# Editing an antibody Fv against a Paraprevotella DUF3874 protein

The target, a DUF3874 domain-containing protein from Paraprevotella, posed a problem of mixed chemistry. Its site combined acidic loops, basic side chains and a nonpolar patch formed by helix and strand residues. A binder had to cover the nonpolar surface while accommodating charges of both signs, which are costly to strip of water without a partner.

All structures and outcomes described here were computed, and none was measured.

Target sequence: CPAEEAFARHFRAARPDEEALSVSLPELIALLRKRQPGTLTSIGMQEFSRALVAAGVERRHTEKGNRYQIVPLKTSNSYNQHFCKKS

Starting Fv: VH: EVQLVESGGGLVQPGGSLRLSCAASGFDDNGYRKHWVRQAPGKGLEWVASISAYNGRTSYADSVKGRFTISADTSKNTAYLQMNSLRAEDTAVYYCARSEKVLDDDFNVHRVFVYWGQGTLVTVSS VL: DIQMTQSPSSLSASVGDRVTITCRASQSIGNNLAWYQQKPGKAPKLLIYSADTLQSGVPSRFSGSRSGTDFTLTISSLQPEDFATYYCQQYDDYSNTATFGQGTKVEIK

This is the structural model for those sequences.
């Protein structure tokens, strides 16, 4: 599933014992498109929501509407702010 | 709809103790970090302490370490600040705040204070 | 420790003026800076996060920018409701601590 693969490249579902990044579907799609231009160009909101739920992502009803509880993956290429201080 | 209400402020003598409460209602989720931020009369904002209700990890400003203890009761959706060995410089309005994680374009996580209570006044004076 | 130095401490301005407030970080913090507005007797309100991103519900006359460790809050056309004190803030994820700038009071001329 292209939507599930696009998500899993950069994020994972939050575990119950950790603080999540809480995002709406439009926010998450915008983040993914910025990182990978051209991804998710024709996906519907219901289709994307089903992919996230299938990947184990909690959908939570909040004061800002439905929001998905995710955690960004750490990559080997990611810039570490702590190392910048040391360099 | 998210509402934070502080209570427990008052007048106390130097060396005394006071316990503040922050009760959350609405869509508040105990998985968020709760914070205390204080403001001395006529002065700026000073972050004081934080706790994660989901894992209990705490942090403190150097100015209060060893004297203040932040805690939470998830069953009551409430955070607390136990303030011991109070000093005149602790006089302030104490705000409770809930932080949220936000992501920038480089996928760096930042933390900001989105929801705040009305504040409760603590006066430390002989 | 990261220090946040705001300038000016206060300013006087008229309705319709363009107002600029700056905040300097003592070391690199990337885009990790937020701006808050506080009116007398009220709690602070988040305006801008990640240096330049407008919080939902905040009027578009507010904007933020960054150049290195210098951050700027701009009000393009000051309105009567904008007379308040403004604070910058950063959060250190490694220590789980936050630092606010000293504040900038914007007063009616």
């Amino acid at each position: 599933c292209p939507a599930e693969e696009a998500f899993a490249r950069h994020f994972r579902a939050a575990r119950p014992d950790e603080e999540a990044l809480s995002v709406s579907l439009p926010e998450l799609i915008a983040l993914l498109r910025k990182r990978q231009p051209g991804t998710l160009t024709s996906i519907g909101m219901q289709e994307f929501s089903r992919a996230l739920v299938a990947a184990g992502v909690e959908r939570r009803h909040t004061e800002k509407g439905n929001r998905y509880q995710i955690v960004p993956l750490k990559t080997s290429n990611s810039y570490n702010q702590h190392f910048c201080k040391k360099s | 709809e998210v509402q934070l209400v502080e209570s427990g402020g008052g007048l106390v003598q130097p060396g005394g103790s006071l316990r503040l409460s922050c009760a959350a209602s609405g869509f508040d989720d105990n998985g968020y970090r709760k914070h205390w931020v204080r403001q001395a009369p006529g002065k700026g904002l000073e972050w004081v302490a934080s706790i994660s209700a989901y894992n209990g990890r705490t942090s403190y400003a150097d100015s209060v370490k060893g004297r203040f203890t932040i805690s939470a009761d998830t069953s009551k959706n409430t955070a607390y600040l136990q303030m011991n060995s109070l000093r005149a410089e602790d006089t302030a309005v104490y705000y409770c705040a809930r932080s949220e994680k936000v992501l920038d374009d480089d996928f760096n996580v930042h933390r900001v204070f989105v929801y705040w209570g009305q504040g409760t006044l603590v006066t430390v004076s002989s | 420790d990261i220090q946040m130095t705001q300038s000016p401490s206060s300013l006087s301005a008229s309705v319709g003026d363009r107002v600029t407030i700056t905040c300097r970080a003592s070391q690199s913090i990337g885009n990790n800076l937020a701006w808050y507005q506080q009116k007398p007797g009220k709690a602070p309100k988040l305006l801008i996060y990640s240096a330049d991103t407008l919080q939902s519900g905040v009027p578009s006359r507010f904007s933020g920018s960054r150049s290195g460790t210098d951050f700027t809050l701009t009000i393009s056309s000051l309105q009567p409701e904008d007379f308040a004190t403004y604070y910058c803030q950063q959060y250190d994820d490694y220590s789980n601590t936050a630092t606010f700038g000293q504040g900038t009071k914007v007063e009616i001329k």

Numbering is sequential along each chain, with no antibody numbering scheme applied. Binder residues carry a VH or VL label, and residues without one belong to the target.

In the starting model, VH made the contacts. Its CDR-H3 covered the nonpolar patch of Phe11, Leu21, Leu31 and Pro72, CDR-H2 lay against the acidic loop from Asp17 to Glu19, and CDR-H1 met the stretch from Arg60 to Glu63.

## VH D105E

VH D105E was predicted to leave binding essentially unchanged. In CDR-H3, VH Asp105 had rested against Lys34 and formed a salt bridge with it, and the longer glutamate did the same. The flexible lysine could apparently reach either acid. Aspartate stayed.

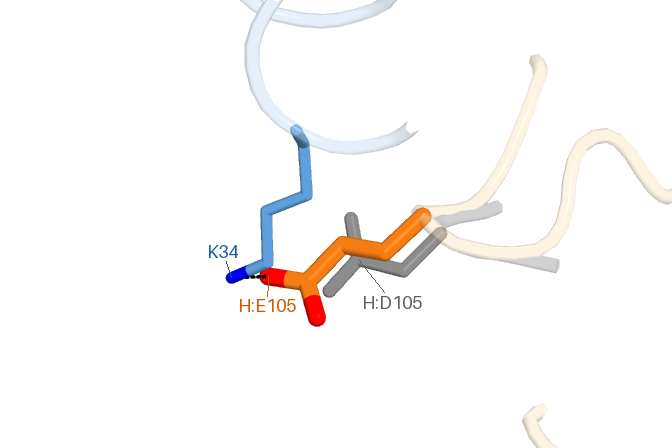
VH D105E beside target Lys34, with the old side chain in gray, the new one in orange and target residues in blue. Throughout, dashed lines are the polar contacts of just the one model drawn; some don't hold up in repeat predictions, and the text doesn't count them.

## VH F107W

The sequence containing VH F107W bound more tightly in the prediction. VH Phe107, in CDR-H3, had packed against His10, Phe11, Leu31 and Arg35. Tryptophan exchanged Leu31 for Pro72 and added a hydrogen bond to the backbone of Leu73. Its indole offers a broad aromatic face together with an NH donor, which probably suited this border between nonpolar surface and accessible backbone. The edit was carried forward.

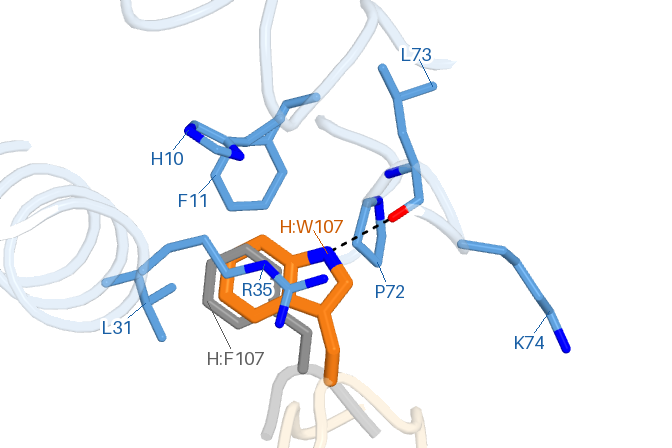
VH F107W among target His10, Phe11, Leu31, Arg35, Pro72 and Leu73.

## VH Y54L/L103R/R111K

VH Y54L/L103R/R111K was flagged as probably far looser than the best design so far. VH Tyr54 in CDR-H2 had lain along the acidic loop, while in CDR-H3, VH Leu103 had occupied the nonpolar patch and VH Arg111 had paired with Glu19. The variant could not be placed reliably on the target and was dropped. Putting a charge into the nonpolar patch was a plausible cause, but the three edits were not separated.

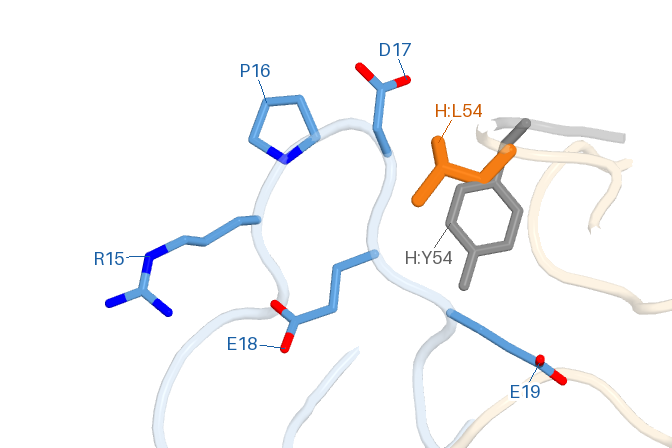
VH Y54L near target residues Arg15 to Glu19, with the variant laid onto the earlier design's pose.

## VH L103F

For VH L103F, the computed verdict was much worse binding. VH Leu103 had nestled among Phe11, Leu21, Leu31 and Pro72, and with phenylalanine no dependable binding arrangement emerged. Both side chains are hydrophobic, so the likely difficulty was shape: a rigid, flat ring may not fit a space that accepts a small branched chain. Leucine remained.

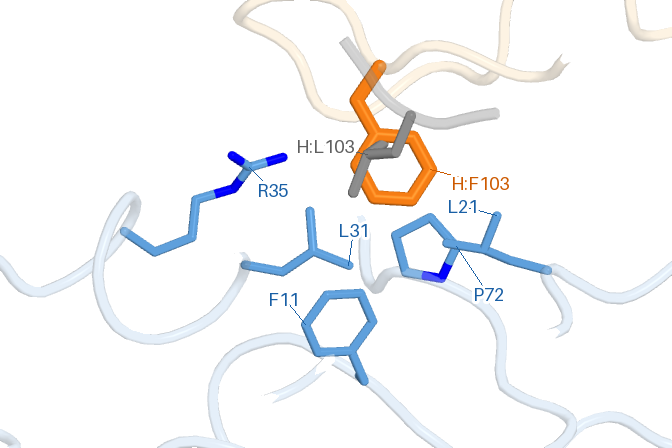
VH L103F with target Phe11, Leu21, Leu31, Arg35 and Pro72.

## VH K101V

When VH K101V was modeled, the complex was strongly destabilized. VH Lys101 in CDR-H3 had hydrogen-bonded to the backbone of Glu19 and packed against Glu19 and Leu21. The valine variant gave no trustworthy pose to inspect and was discarded. Valine is short and branches next to the backbone, so it may have lacked the necessary reach or strained the loop.

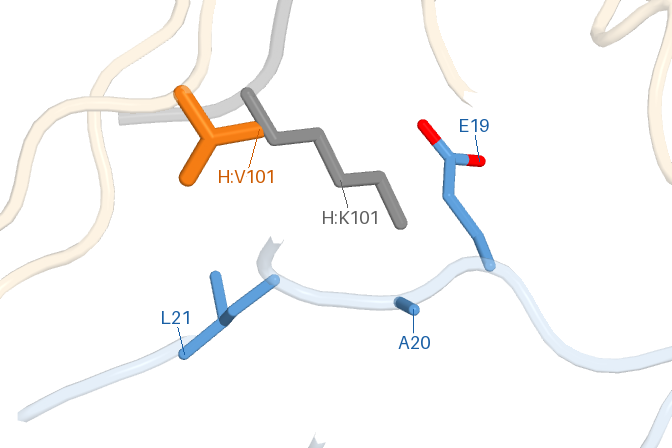
VH K101V beside target Glu19, Ala20 and Leu21.

## VH G31W

VH G31W was predicted to strengthen binding. VH Gly31 in CDR-H1 had only grazed Glu19 and Arg60, whereas tryptophan packed against Arg60. Aromatic rings pair well with arginine's flat, positively charged end, and this one probably filled space that glycine had left empty. The variant became the best design so far.

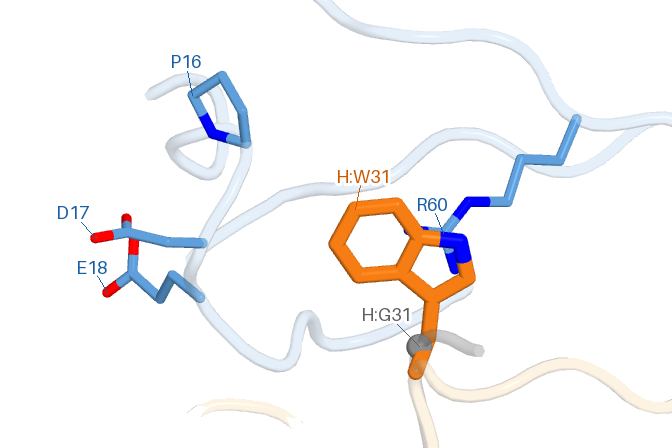
VH G31W with target Pro16, Asp17, Glu18 and Arg60.

## VH V114D

The sequence containing VH V114D bound with about the same predicted tightness. VH Val114 in CDR-H3 had made no consistent target contact, and aspartate formed a salt bridge with Lys64. However, VH Arg98 now sat near that same positive charge, and VH Phe27 lost its packing on Thr62 and Glu63. Gains and losses may have canceled, and the edit was not kept.

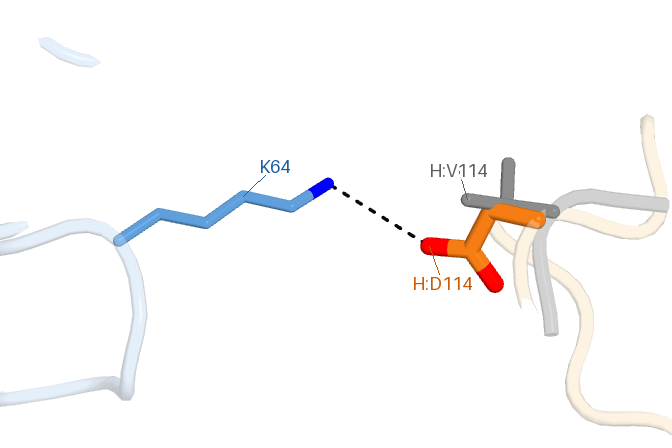
VH V114D near target Lys64.

## VH W31G/W107F/V114D

VH W31G/W107F/V114D was flagged as probably much looser than the best design so far. The pose shifted, VH Gly31 no longer packed on Arg60, and VH Phe107 lacked the Pro72 contact and the bond to Leu73. VH Asp114 again paired with Lys64. Since that edit alone had been roughly neutral, removing both tryptophans was the likelier cause, and both were retained.

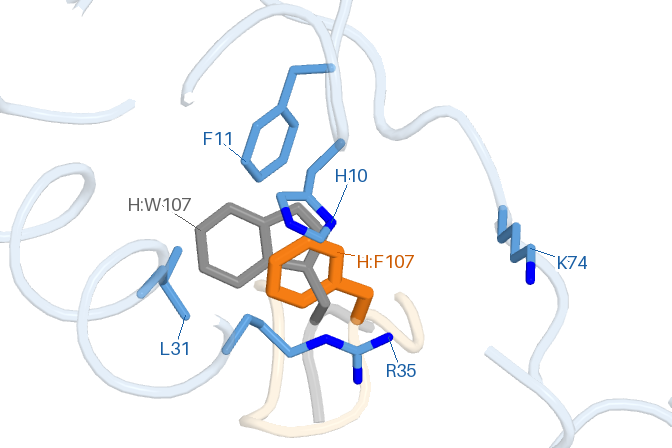
VH W107F near target His10, Phe11, Leu31, Arg35 and Lys74, with the old binder laid onto the new pose.

## VL Y91F

For VL Y91F, the prediction was little or no change. Neither tyrosine nor phenylalanine at this CDR-L3 position made steady contact with the target, so removing the hydroxyl had no evident bearing on the interface. Tyrosine was left in place.

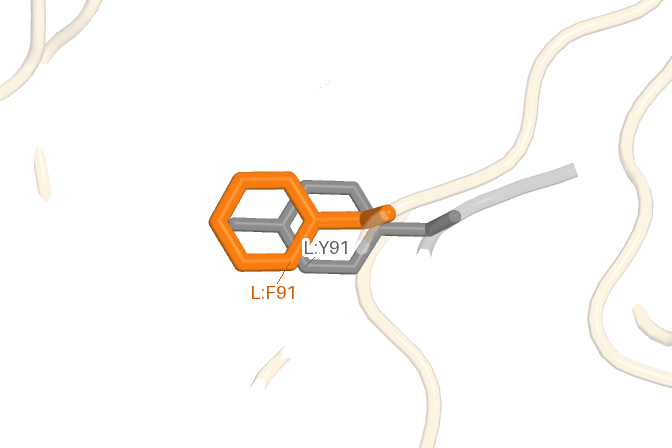
VL Y91F, with no target residue close enough to be drawn.

## VH Y54F

When VH Y54F was modeled, the complex was largely unaffected. VH Tyr54 had hydrogen-bonded to the backbone of Pro16 and Glu18. Phenylalanine lost those bonds and the Glu19 contact but still packed along Pro16, Asp17 and Glu18, while VH Arg33 gained a salt bridge with Glu19. The hydroxyl seemed dispensable, perhaps because water could satisfy the same backbone groups. The edit was not adopted.

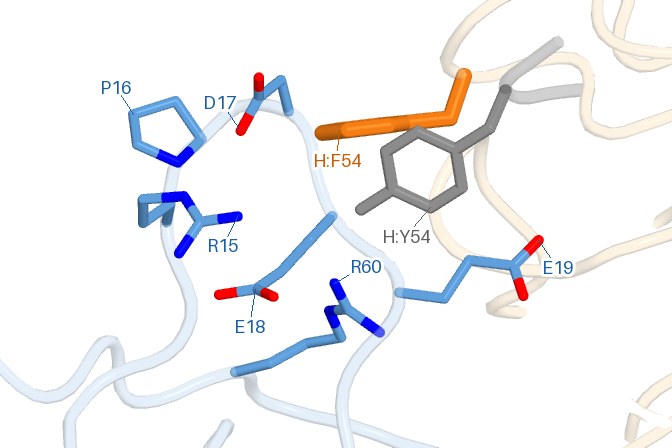
VH Y54F alongside target residues Arg15 to Glu19 and Arg60.

## VH Y54K/K101L/V109T

VH Y54K/K101L/V109T was predicted to strengthen binding. VH Lys54 packed against Asp17 and Glu18 and kept a hydrogen bond to the Glu18 backbone, bringing positive charge to an acidic loop. VH Leu101 gave up lysine's bond to the Glu19 backbone but packed on Glu19 and Ala20. That bond was therefore not essential here, and leucine may have supplied reach that valine lacked. In CDR-H3, VH Thr109 added Leu21 to the Pro72 contact that valine had made.

The pose also shifted toward closer contact with Arg60, which gained a salt bridge from VH Asp28, while VH Phe27 and VH Tyr115 lost contacts with Glu63. No single edit could be credited, and all three were carried forward.

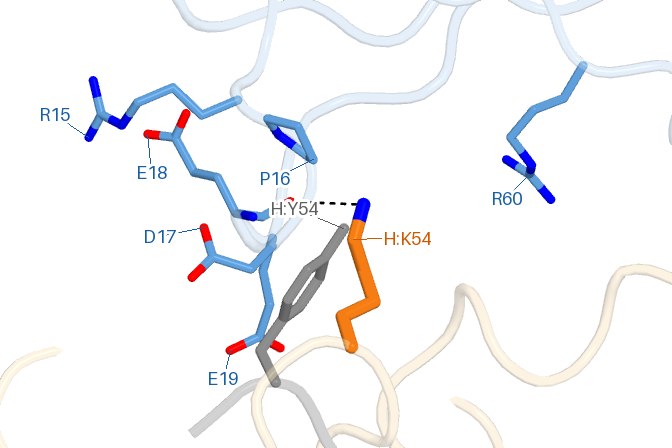
VH Y54K alongside target residues Arg15 to Glu19 and Arg60.

## VH T109N

The sequence containing VH T109N bound far more loosely in the prediction. VH Thr109 had packed on Leu21 and Pro72, which asparagine hardly reached. Farther away, Arg60 lost its bonds to VH Asp28 and VH Tyr32. Threonine and the earlier valine both present a methyl group on a compact branch, which probably suited these nonpolar neighbors better than an amide. Threonine stayed.

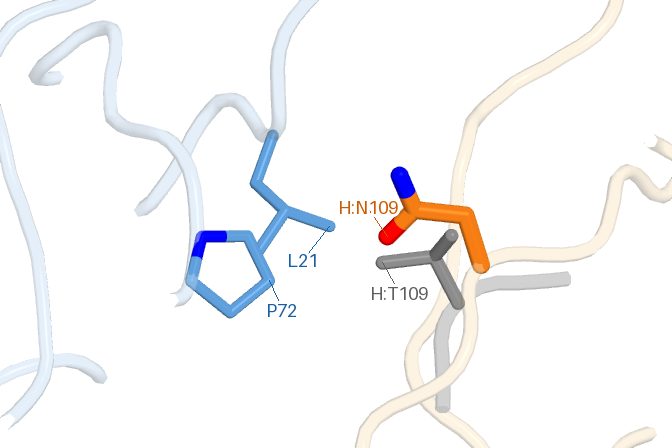
VH T109N beside target Leu21 and Pro72.

## VH V114D in the VH Lys54/Leu101/Thr109 background

This time VH V114D was flagged as probably looser than the best design so far. Replacing a valine that had no steady contact, the aspartate only brushed Lys64 and formed no salt bridge. VH Arg98 again approached Lys64, and VH Leu101 lost its packing on Glu19. The edit apparently brought its earlier costs without the compensating ion pair, and it was set aside.

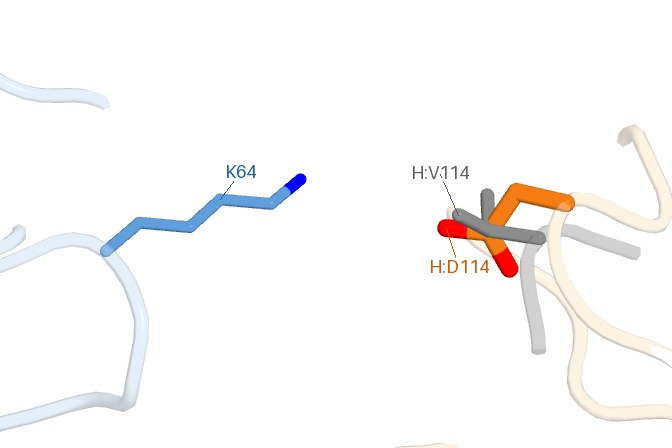
VH V114D and target Lys64.

## VH K54H

For VH K54H, the computed verdict was worse binding. Histidine kept lysine's contact with Asp17 but lost both the packing and the backbone bond at Glu18. Shorter and mostly uncharged at neutral pH, it was probably a poorer match for the acidic loop in this pose. Lysine was retained.

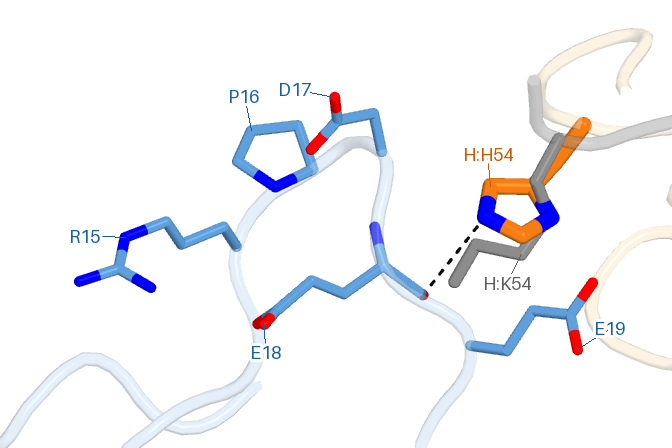
VH K54H next to target residues Arg15 to Glu19.

## VH W31Y/K54Y/T109V

When VH W31Y/K54Y/T109V was modeled, the complex was destabilized. VH Trp31 had by then spanned Ala20, Ser22, Arg60 and Gln69, of which tyrosine covered only Arg60. VH Tyr54 hydrogen-bonded to Arg60 but left Glu18, and VH Val109 kept Pro72 but lost Leu21. The salt bridge from VH Asp28 also disappeared. Each edited position gave up contact, so the loss could not be assigned to one, and none of the edits was kept.

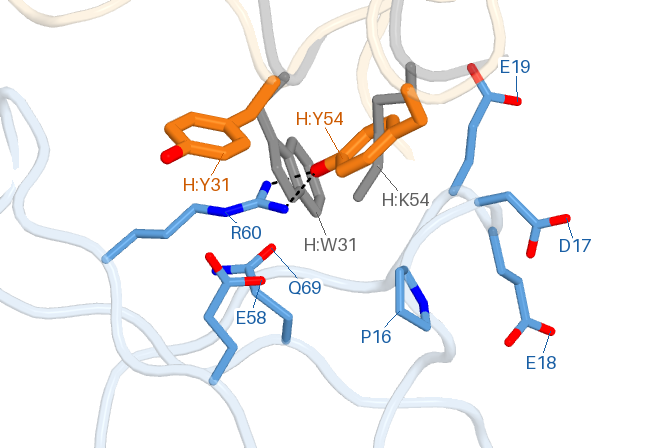
VH K54Y and W31Y among target residues Pro16 to Glu19, Glu58, Arg60 and Gln69.

## VH Y32P/L103F/Y115K

VH Y32P/L103F/Y115K was predicted to weaken binding greatly. VH Tyr32 in CDR-H1 had packed on and hydrogen-bonded to Arg60, VH Leu103 had filled the nonpolar patch, and VH Tyr115 in CDR-H3 had only skimmed Glu63 and Lys64. The variant yielded no convincing pose and was dropped. VH L103F alone had done the same in an earlier design, so little could be concluded about the other two edits.

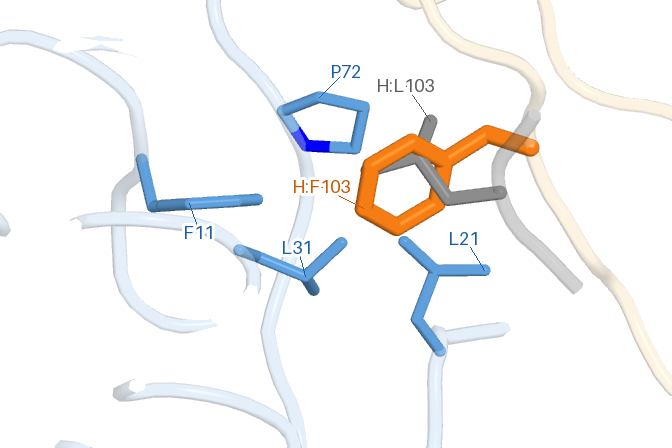
VH L103F with target Phe11, Leu21, Leu31 and Pro72.

## VH F27Y/L101E/L103M

The sequence containing VH F27Y/L101E/L103M bound much more loosely in the prediction. In CDR-H1, VH Tyr27 added Thr62 and Glu63 to phenylalanine's contact with His61. VH Met103 touched the same residues as leucine had. VH Glu101 left Glu19, packed on Ala20 and Leu21, and hydrogen-bonded to the Leu21 backbone, while Arg60 lost its bonds to VH Asp28 and VH Tyr32.

These contacts did not clearly explain so large a loss, although a new negative charge beside the acidic loop may have contributed. The variant was discarded.

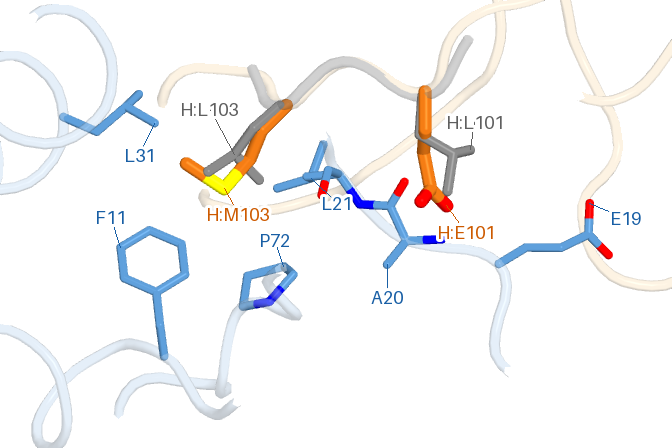
VH L103M and L101E among target Phe11, Glu19, Ala20, Leu21, Leu31 and Pro72.

## The final design

The best design overall carried VH G31W/Y54K/K101L/F107W/V109T, with VL unchanged. It was predicted to bind far better than the starting Fv, and its interface was modeled with confidence.

Final Fv: VH: EVQLVESGGGLVQPGGSLRLSCAASGFDDNWYRKHWVRQAPGKGLEWVASISAKNGRTSYADSVKGRFTISADTSKNTAYLQMNSLRAEDTAVYYCARSELVLDDDWNTHRVFVYWGQGTLVTVSS VL: DIQMTQSPSSLSASVGDRVTITCRASQSIGNNLAWYQQKPGKAPKLLIYSADTLQSGVPSRFSGSRSGTDFTLTISSLQPEDFATYYCQQYDDYSNTATFGQGTKVEIK

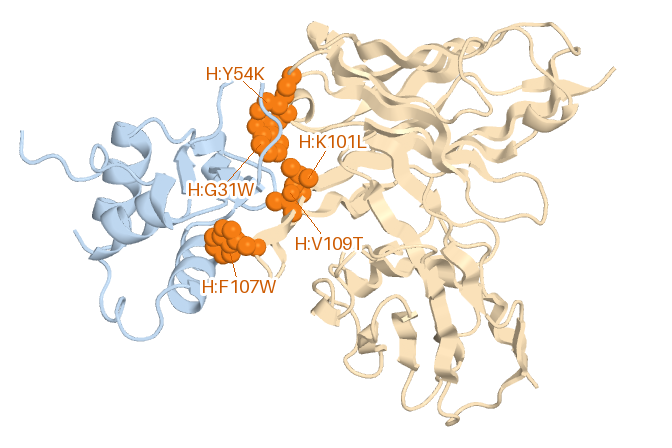
The whole final complex, with the target in pale blue, the binder in pale orange and side chains that differ from the start as orange spheres.

## What this target wants from a binder

On the nonpolar patch, the predictions favored closely fitted side chains: leucine at VH 103, a compact methyl-bearing residue such as threonine at VH 109, and tryptophan at VH 107, where it could also bond to the Leu73 backbone. Around Arg60, they favored tryptophan at VH 31, supported in the final model by VH Asp28 and VH Tyr32.

Along the acidic loop, the preferred design combined VH Lys54 with the nonpolar reach of VH Leu101, while VH Arg33 and VH Arg111 paired with Glu19. Opposite Lys34, either acid served at VH 105.

The predictions argued against phenylalanine at VH 103, valine at VH 101, asparagine at VH 109 and histidine in place of VH Lys54. Charges at VH 103 and an acid at VH 101 were also suspect, though tested only alongside other edits. Aspartate at VH 114 brought no predicted gain even when it formed a salt bridge, so a new contact had to be weighed against what it disturbed elsewhere.